Mutational analysis of a minibinder against a RelE/ParE family toxin

A proline marks one end of the binding site, where a short strand gives way to a helix. The target is a bacterial RelE/ParE family toxin from a type II toxin-antitoxin system, possibly one domain of it, and the binder is an 83-residue helical minibinder. All structures and changes in binding reported here come from computation, not measurement.

Target sequence: MRRGVVSKSPQAQLDILDAALFIAEGDPLASDRFVDALTTTFDRLATFPLIGRARPELAPGLRSFPHRTYVIFYRPTPRGVHIVRVLHGARDLPPLLEDL

Starting binder sequence: DAEEEAEERLEYLEEVAEEFVEKLGKYIERFLKRIAELAKSGEESKEKLAKRLRNFVNFVREDIRDFAEWLEEQLEEIAEALQ

The two are predicted to dock like this:
């Protein structure tokens, strides 16, 4: 049985850091909980890459999965998942996904 | 032309790297400050603090690894395009 591997694009890494830094200004412990919970969700996606909603209208192979008030955008890979973006759900969607 | 494209890609890589280093550094600084405060206050057990530290180390290590691998791939592609 293959263990799921999580990798993150640089944009996803910056998205996560931005969110964690913003949350920490209001509640430092909530920031820790956010990063830990998000990491657990990434591990779940790496184990079950197809549980997210397919988003072919946004980019080939792209899927999305909700996490609290954020949406995780990712692609399945042979070894698990590649996290493309992590965006707050109130934002107008993906001109921010650029031209993936 | 290949040289012009390489210059634009290198400038982009510089911008992303600067942002990554700045934001990761801020995250690390704030986490260490928070952990020191928790340790001094005694409000959390040693076991819980150790778990927070382990999760933090794993997060930072993986982020640095992913970023370095991405940067290596970008630079190798640029170098190849200039041949």
């Amino acid at each position: 049985m293959r263990r799921g591997v999580v990798s993150k694009s640089p944009q996803a890494q910056l998205d996560i850091l931005d969110a964690a830094l913003f949350i920490a200004e209001g509640d430092p412990l909530a920031s820790d909980r956010f990063v830990d919970a998000l990491t657990t969700t990434f591990d779940r996606l790496a184990t079950f890459p197809l549980i997210g909603r397919a988003r072919p209208e946004l980019a080939p192979g792209l899927r999305s999965f909700p996490h609290r008030t954020y949406v995780i955008f990712y692609r399945p890979t042979p070894r698990g998942v590649h996290i493309v973006r992590v965006l707050h759900g109130a934002r107008d969607l993906p001109p921010l996904l650029e031209d993936l | 032309d290949a040289e012009e494209e390489a210059e634009e890609r290198l400038e982009y890589l510089e911008e992303v790297a600067e942002e990554f280093v700045e934001k990761l550094g801020k995250y690390i600084e704030r986490f260490l400050k928070r952990i020191a405060e928790l340790a001094k206050s005694g409000e959390e057990s040693k076991e819980k603090l150790a778990k927070r530290l382990r999760n933090f180390v794993n997060f930072v290590r993986e982020d640095i690894r992913d970023f370095a691998e991405w940067l290596e791939e970008q630079l190798e592609e640029i170098a190849e395009a200039l041949q």

The site comprises target strand residues V6 to K8 and helical surface from P10 to D36. Each design mutates the running best, initially the starting binder, and is compared with it. Only improvements are carried forward.

1. F67Q replaces a phenylalanine in the binder's second helix that rests on target P10. The variant's predicted affinity is far lower than that of the running best. The glutamine only grazes target P10 and Q13, and binder D63 loses its hydrogen bonds to Q13. A polar amide is probably a poor cover for the nonpolar proline ring.

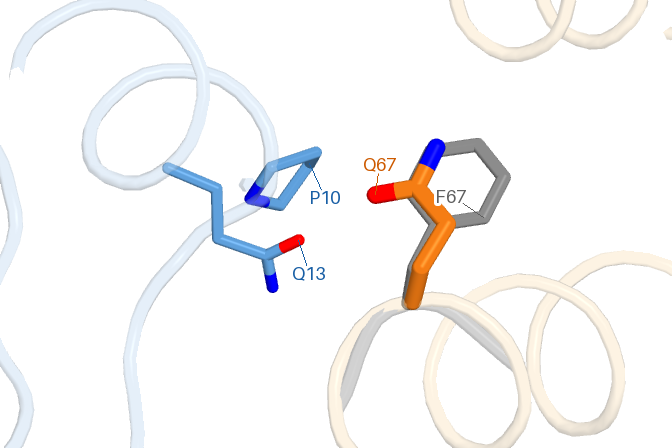
F67Q beside target P10 and Q13, with the old side chain gray, the new one orange and target residues blue, as in all close-ups. Each close-up shows one of several predicted models, with close polar atoms joined by dashes; a bond that most other predictions lack is treated as absent in the text.

2. D66Y changes a second-helix aspartate that touches target S7 and hydrogen-bonds to the K8 backbone. Carrying it, the modelled complex appears less stable. The tyrosine contacts target V6 and S7 and bonds to the V6 backbone instead, while binder D63 loses its salt bridge to target K8 and binder F67 leaves target P10. The bulky ring may unsettle its neighbours.

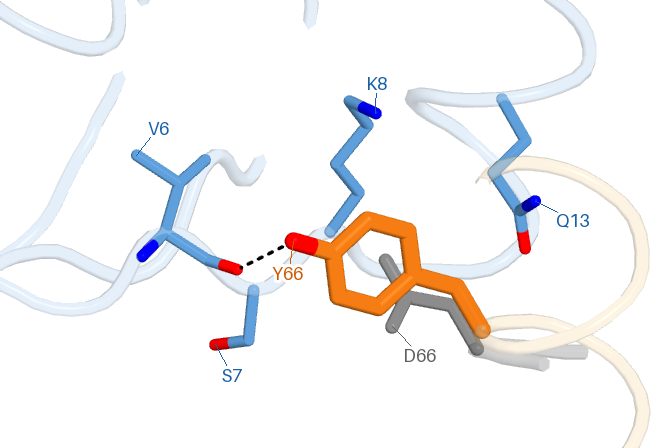
D66Y with target V6, S7, K8 and Q13.

3. E19S+R34I alters the first helix, where E19 touches target L14 near the like-charged D18, and R34 touches target P28 and pairs with D32. Upon these mutations, the complex is predicted to form far less readily. The serine keeps the L14 contact and the isoleucine meets P28 and L29. The lost salt bridge may outweigh any relief of repulsion, but neither mutation is tested alone.

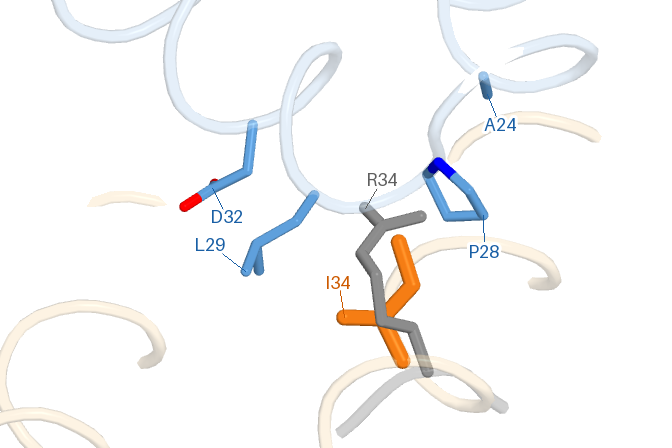
R34I with target A24, P28, L29 and D32.

4. Y27V exchanges a first-helix tyrosine that lies against target L17, A20 and V35. Computed affinity is much lower. The valine touches L17 and L21 but misses A20 and V35, and binder D63 loses its hydrogen bonds to target Q13. Valine seems too short to span this hydrophobic patch.

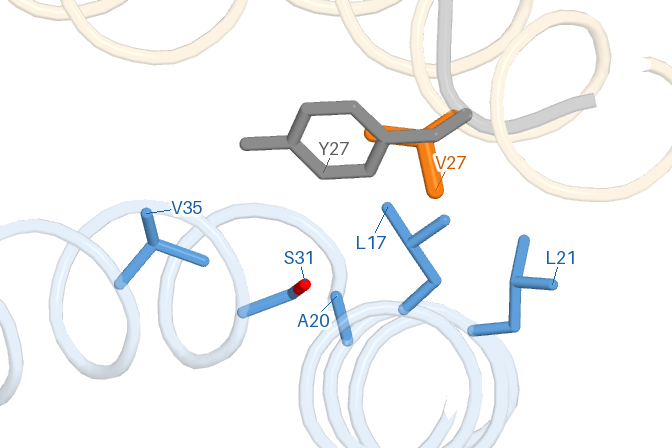
Y27V with target L17, A20, L21, S31 and V35.

5. F67V puts valine in place of the ring on target P10. With it, the complex appears far less stable in the model. The valine leaves P10 and only skims target Q13, to which binder D63 no longer hydrogen-bonds. Nonpolar character alone is evidently insufficient, and reach probably matters too.

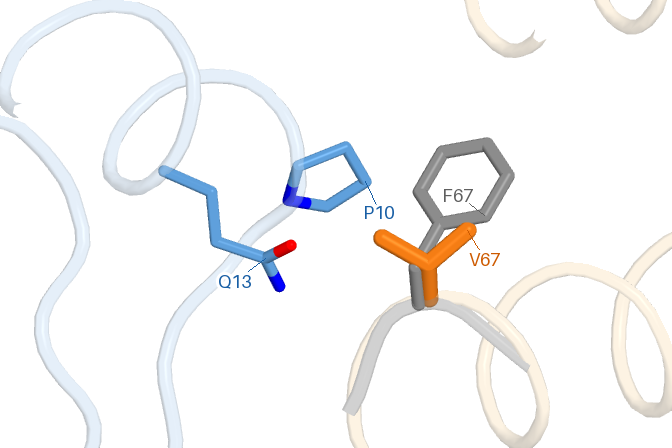
F67V with target P10 and Q13.

6. Y27Q substitutes glutamine for the tyrosine on target L17, A20 and V35. The complex is expected to form much less readily. Like valine, glutamine touches only L17 and L21, and binder D63 loosens against target Q13. Both results suggest that the patch needs a broad, largely nonpolar side chain.

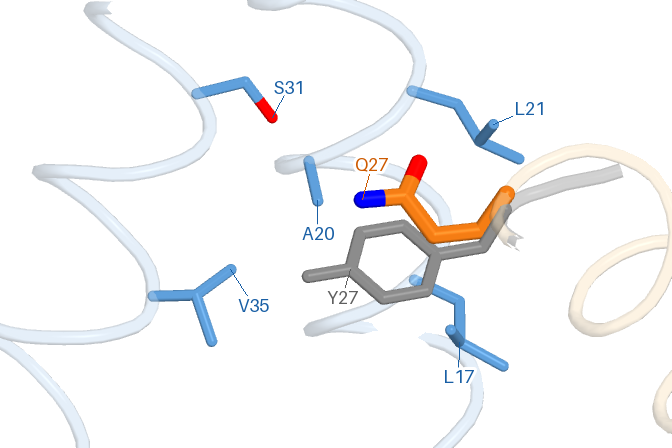
Y27Q with target L17, A20, L21, S31 and V35.

7. F20Q replaces a first-helix phenylalanine that leans on target Q13. Predicted affinity falls far below that of the running best. The glutamine hydrogen-bonds to Q13, but binder D63 loses its own bonds to that residue and its salt bridge to target K8. The new bond apparently fails to repay the lost ring and disrupted polar network.

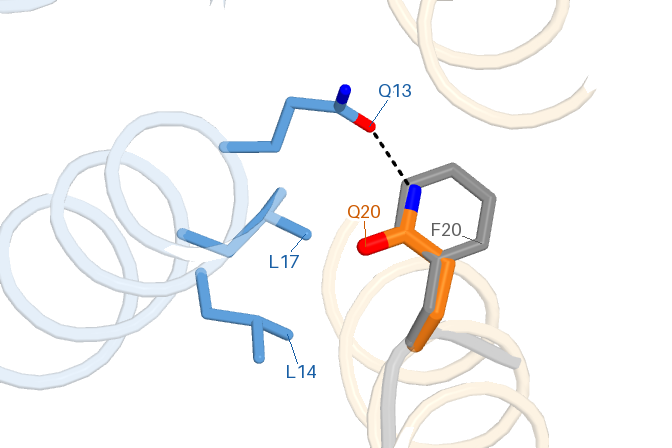
F20Q with target Q13, L14 and L17.

8. L24I+K26H changes first-helix residues that contact target L17 and L21, respectively. Carrying both, the modelled complex appears much less stable. The histidine retains L21, whereas the isoleucine scarcely reaches L17. Branching next to the backbone may spoil the fit at position 24, although the two effects cannot be separated.

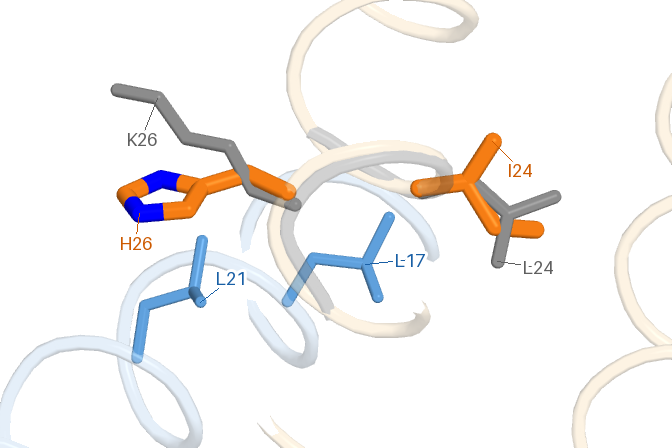
L24I+K26H with target L17 and L21.

9. Y12N replaces a first-helix tyrosine that hydrogen-bonds to target Q11. Upon this mutation, the complex is predicted to form more readily, and the design becomes the running best. The asparagine makes no lasting contact with the target. The peripheral hydrogen bond therefore seems dispensable, but the contacts do not explain the gain.

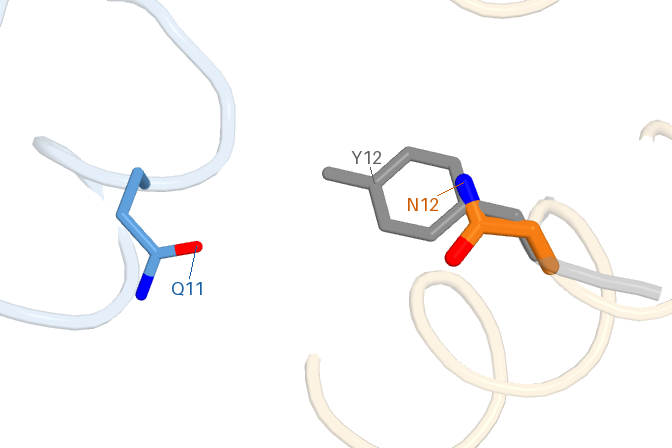
Y12N with target Q11.

10. F31M, made on the Y12N background, changes a first-helix phenylalanine touching target D32. The variant's computed affinity is lower. Methionine keeps that contact, but binder Y27 loses target V35. The rigid ring may brace the nearby tyrosine better than a flexible chain does.

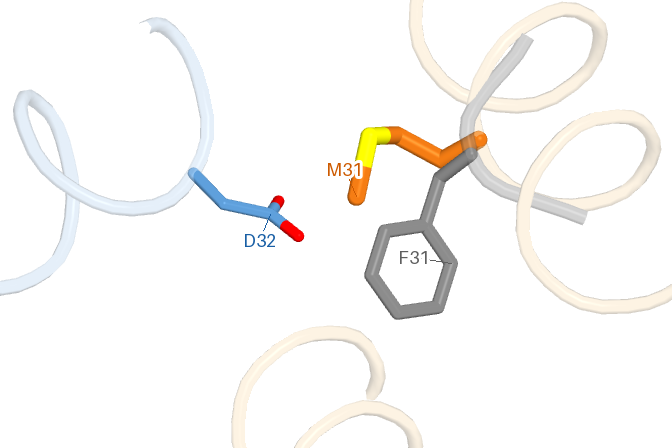
F31M with target D32.

11. F59Q+F67Y alters the second-helix phenylalanines, F59 on target I16, L17 and V35 and F67 on target P10. The resulting complex appears far less stable in the model. The glutamine only brushes V35, and the tyrosine leaves P10 for a glancing contact with target Q13. Both hydrophobic contacts deteriorate, so either mutation could be responsible.

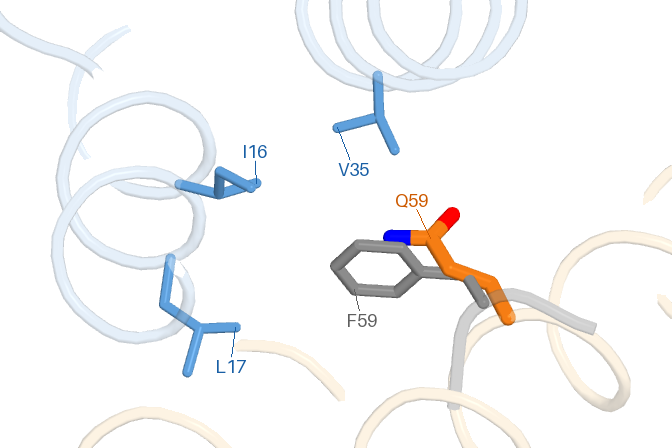
F59Q with target I16, L17 and V35.

12. R52S+F59M replaces the second-helix arginine paired with target D32 and the ring on target I16, L17 and V35. The complex is expected to form far less readily. The binder cannot be placed reliably, so its new contacts are unknown. Removing a charge pair and an aromatic contact together may leave too little to orient it.

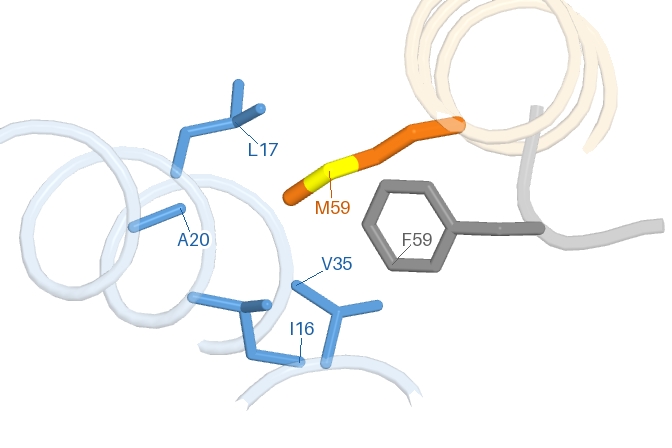
F59M with target I16, L17, A20 and V35.

13. F59L changes only the phenylalanine on target I16, L17 and V35. Predicted affinity is much lower. The leucine makes just marginal contact with target K8 and V35, leaving I16 and L17. This isolated mutation suggests that the patch needs the size and flat face of the ring, consistent with the paired designs at this position.

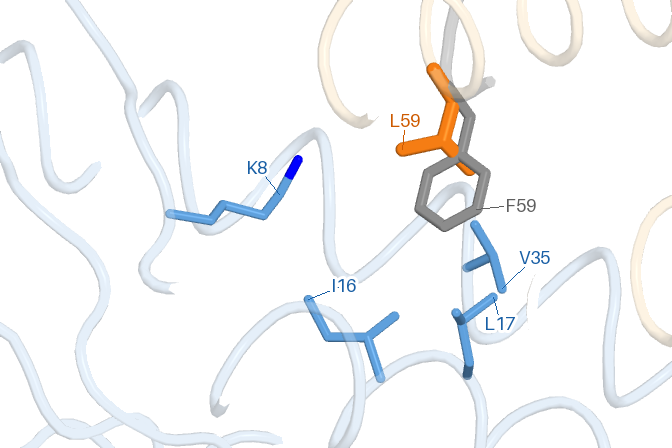
F59L with target K8, I16, L17 and V35.

14. F67L introduces leucine where the phenylalanine covers target P10. Carrying it, the modelled complex appears about as stable as the running best, which stays unchanged. The leucine holds the P10 contact, and binder V16 joins it there. Aromaticity thus seems optional, provided the side chain is nonpolar and reaches further than valine.

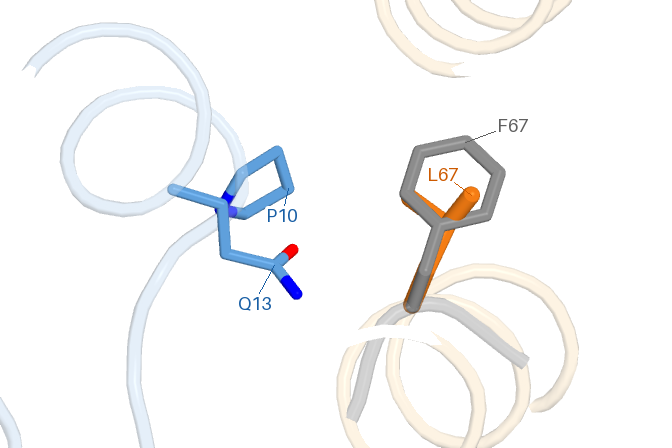
F67L with target P10 and Q13.

15. F20Q again replaces the ring against target Q13, now alongside Y12N. The complex is predicted to form much less readily. As before, the glutamine bonds to Q13 while binder D63 loses its links to target K8 and Q13. Binder D66 picks up the K8 salt bridge, apparently without making up the loss.

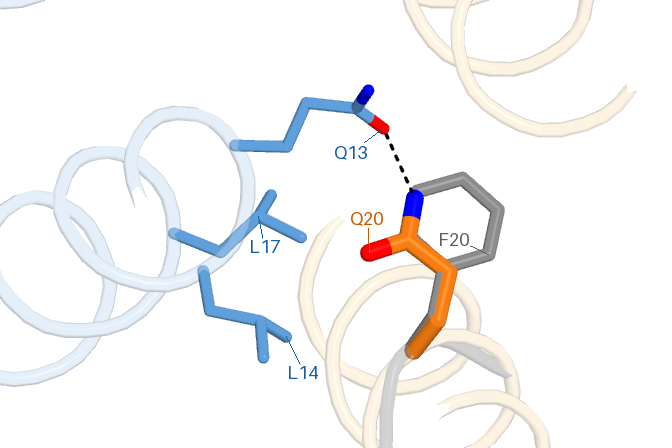
F20Q with target Q13, L14 and L17.

16. K26Y+R52F changes the lysine lying on target L21 and the arginine paired with target D32. Computed affinity is far lower. The tyrosine keeps L21 and the phenylalanine meets target L29, but both R52 and binder R34 lose their salt bridges to D32. Leaving that acid unpaired is a plausible cost, though K26Y may contribute.

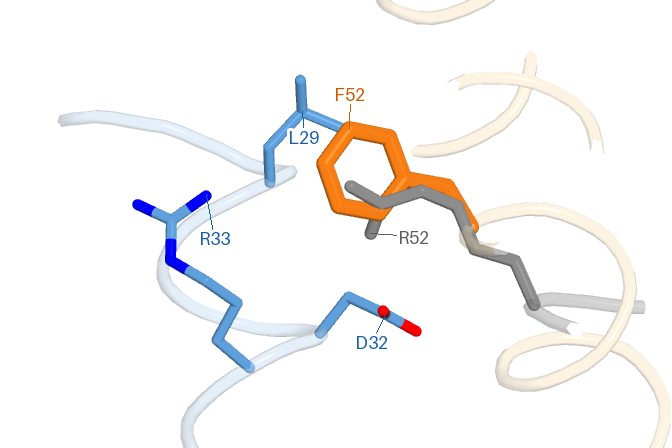
R52F with target L29, D32 and R33.

17. D63P replaces a second-helix aspartate that forms a salt bridge with target K8 and hydrogen-bonds to target Q13. With it, the complex appears much less stable in the model. The proline hardly touches Q13, and binder E62 and D66 take over bonds to K8 and Q13, respectively. Proline lacks the carboxylate and probably also distorts the helix.

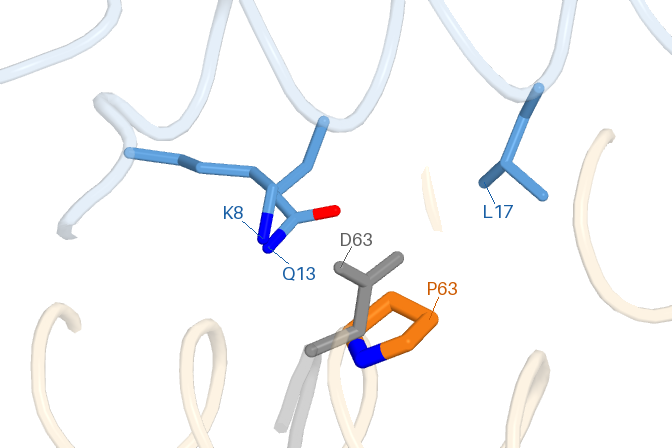
D63P with target K8, Q13 and L17.

18. E44V+D66Q changes a loop glutamate with no persistent target contact and the aspartate that touches target S7 and bonds to the K8 backbone. The complex is predicted to form more readily, making this the running best. The valine also lacks target contacts, while the glutamine keeps S7 and bonds to the backbones of both V6 and K8. Binder F20 gains target L14 and L17, though binder R34 loses its salt bridge to target D32. An amide can donate and accept hydrogen bonds, which may suit the strand, but neither mutation is isolated.

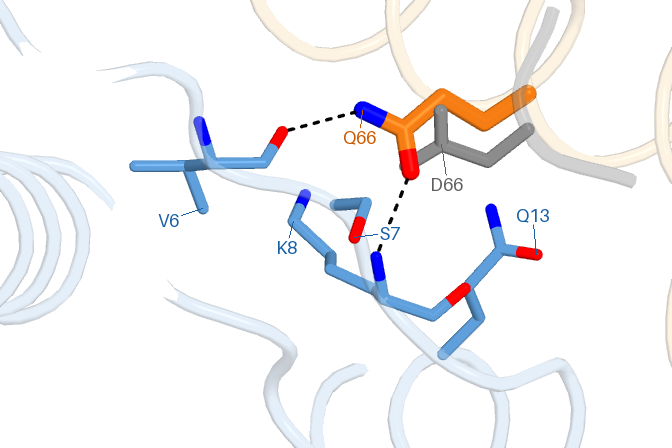
D66Q with target V6, S7, K8 and Q13.

19. D63S, added to Y12N+E44V+D66Q, replaces the aspartate linking target K8 and Q13. The variant's predicted affinity is lower. The serine makes only faint contact with Q13, although binder R34 regains its salt bridge to target D32. Since serine does not break helices as proline does, the lost carboxylate probably matters in itself.

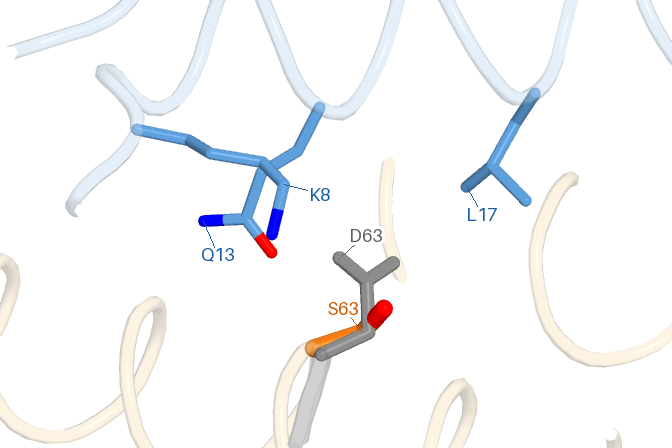
D63S with target K8, Q13 and L17.

The best design overall carries Y12N+E44V+D66Q. It is predicted to bind better than the starting binder, with a confidently modelled interface.

Final binder sequence: DAEEEAEERLENLEEVAEEFVEKLGKYIERFLKRIAELAKSGEVSKEKLAKRLRNFVNFVREDIRQFAEWLEEQLEEIAEALQ

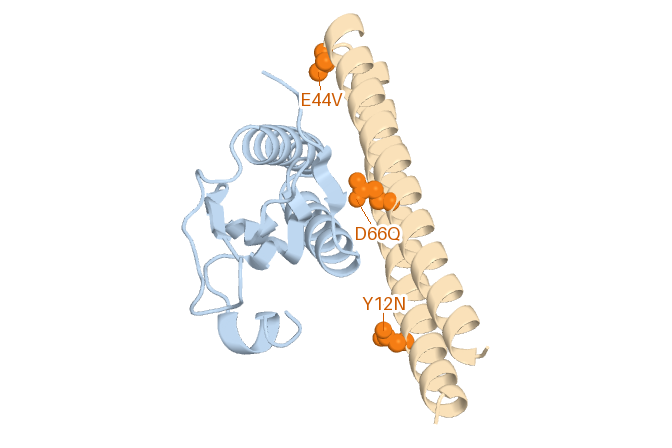
The final complex, with the target pale blue, the binder pale orange and side chains that differ from the start as orange spheres.

The predictions favor an aromatic centre, with binder Y27 and F59 covering target I16, L17, A20 and V35, F20 against target Q13, L14 and L17, and F31 alongside. Binder position 67 needs a nonpolar side chain that reaches target P10, either phenylalanine or leucine. Around this centre, they favor binder D63 bridging target K8 and Q13 and, less certainly because these positions rest on paired mutations, Q66 along the target strand, R52 opposite target D32 and L24 on target L17. The hydrogen bond from binder position 12 appears expendable. The changes to avoid are smaller or more polar replacements for the central rings, valine or glutamine at 67, tyrosine at 66, and loss of the carboxylate at 63, especially to proline.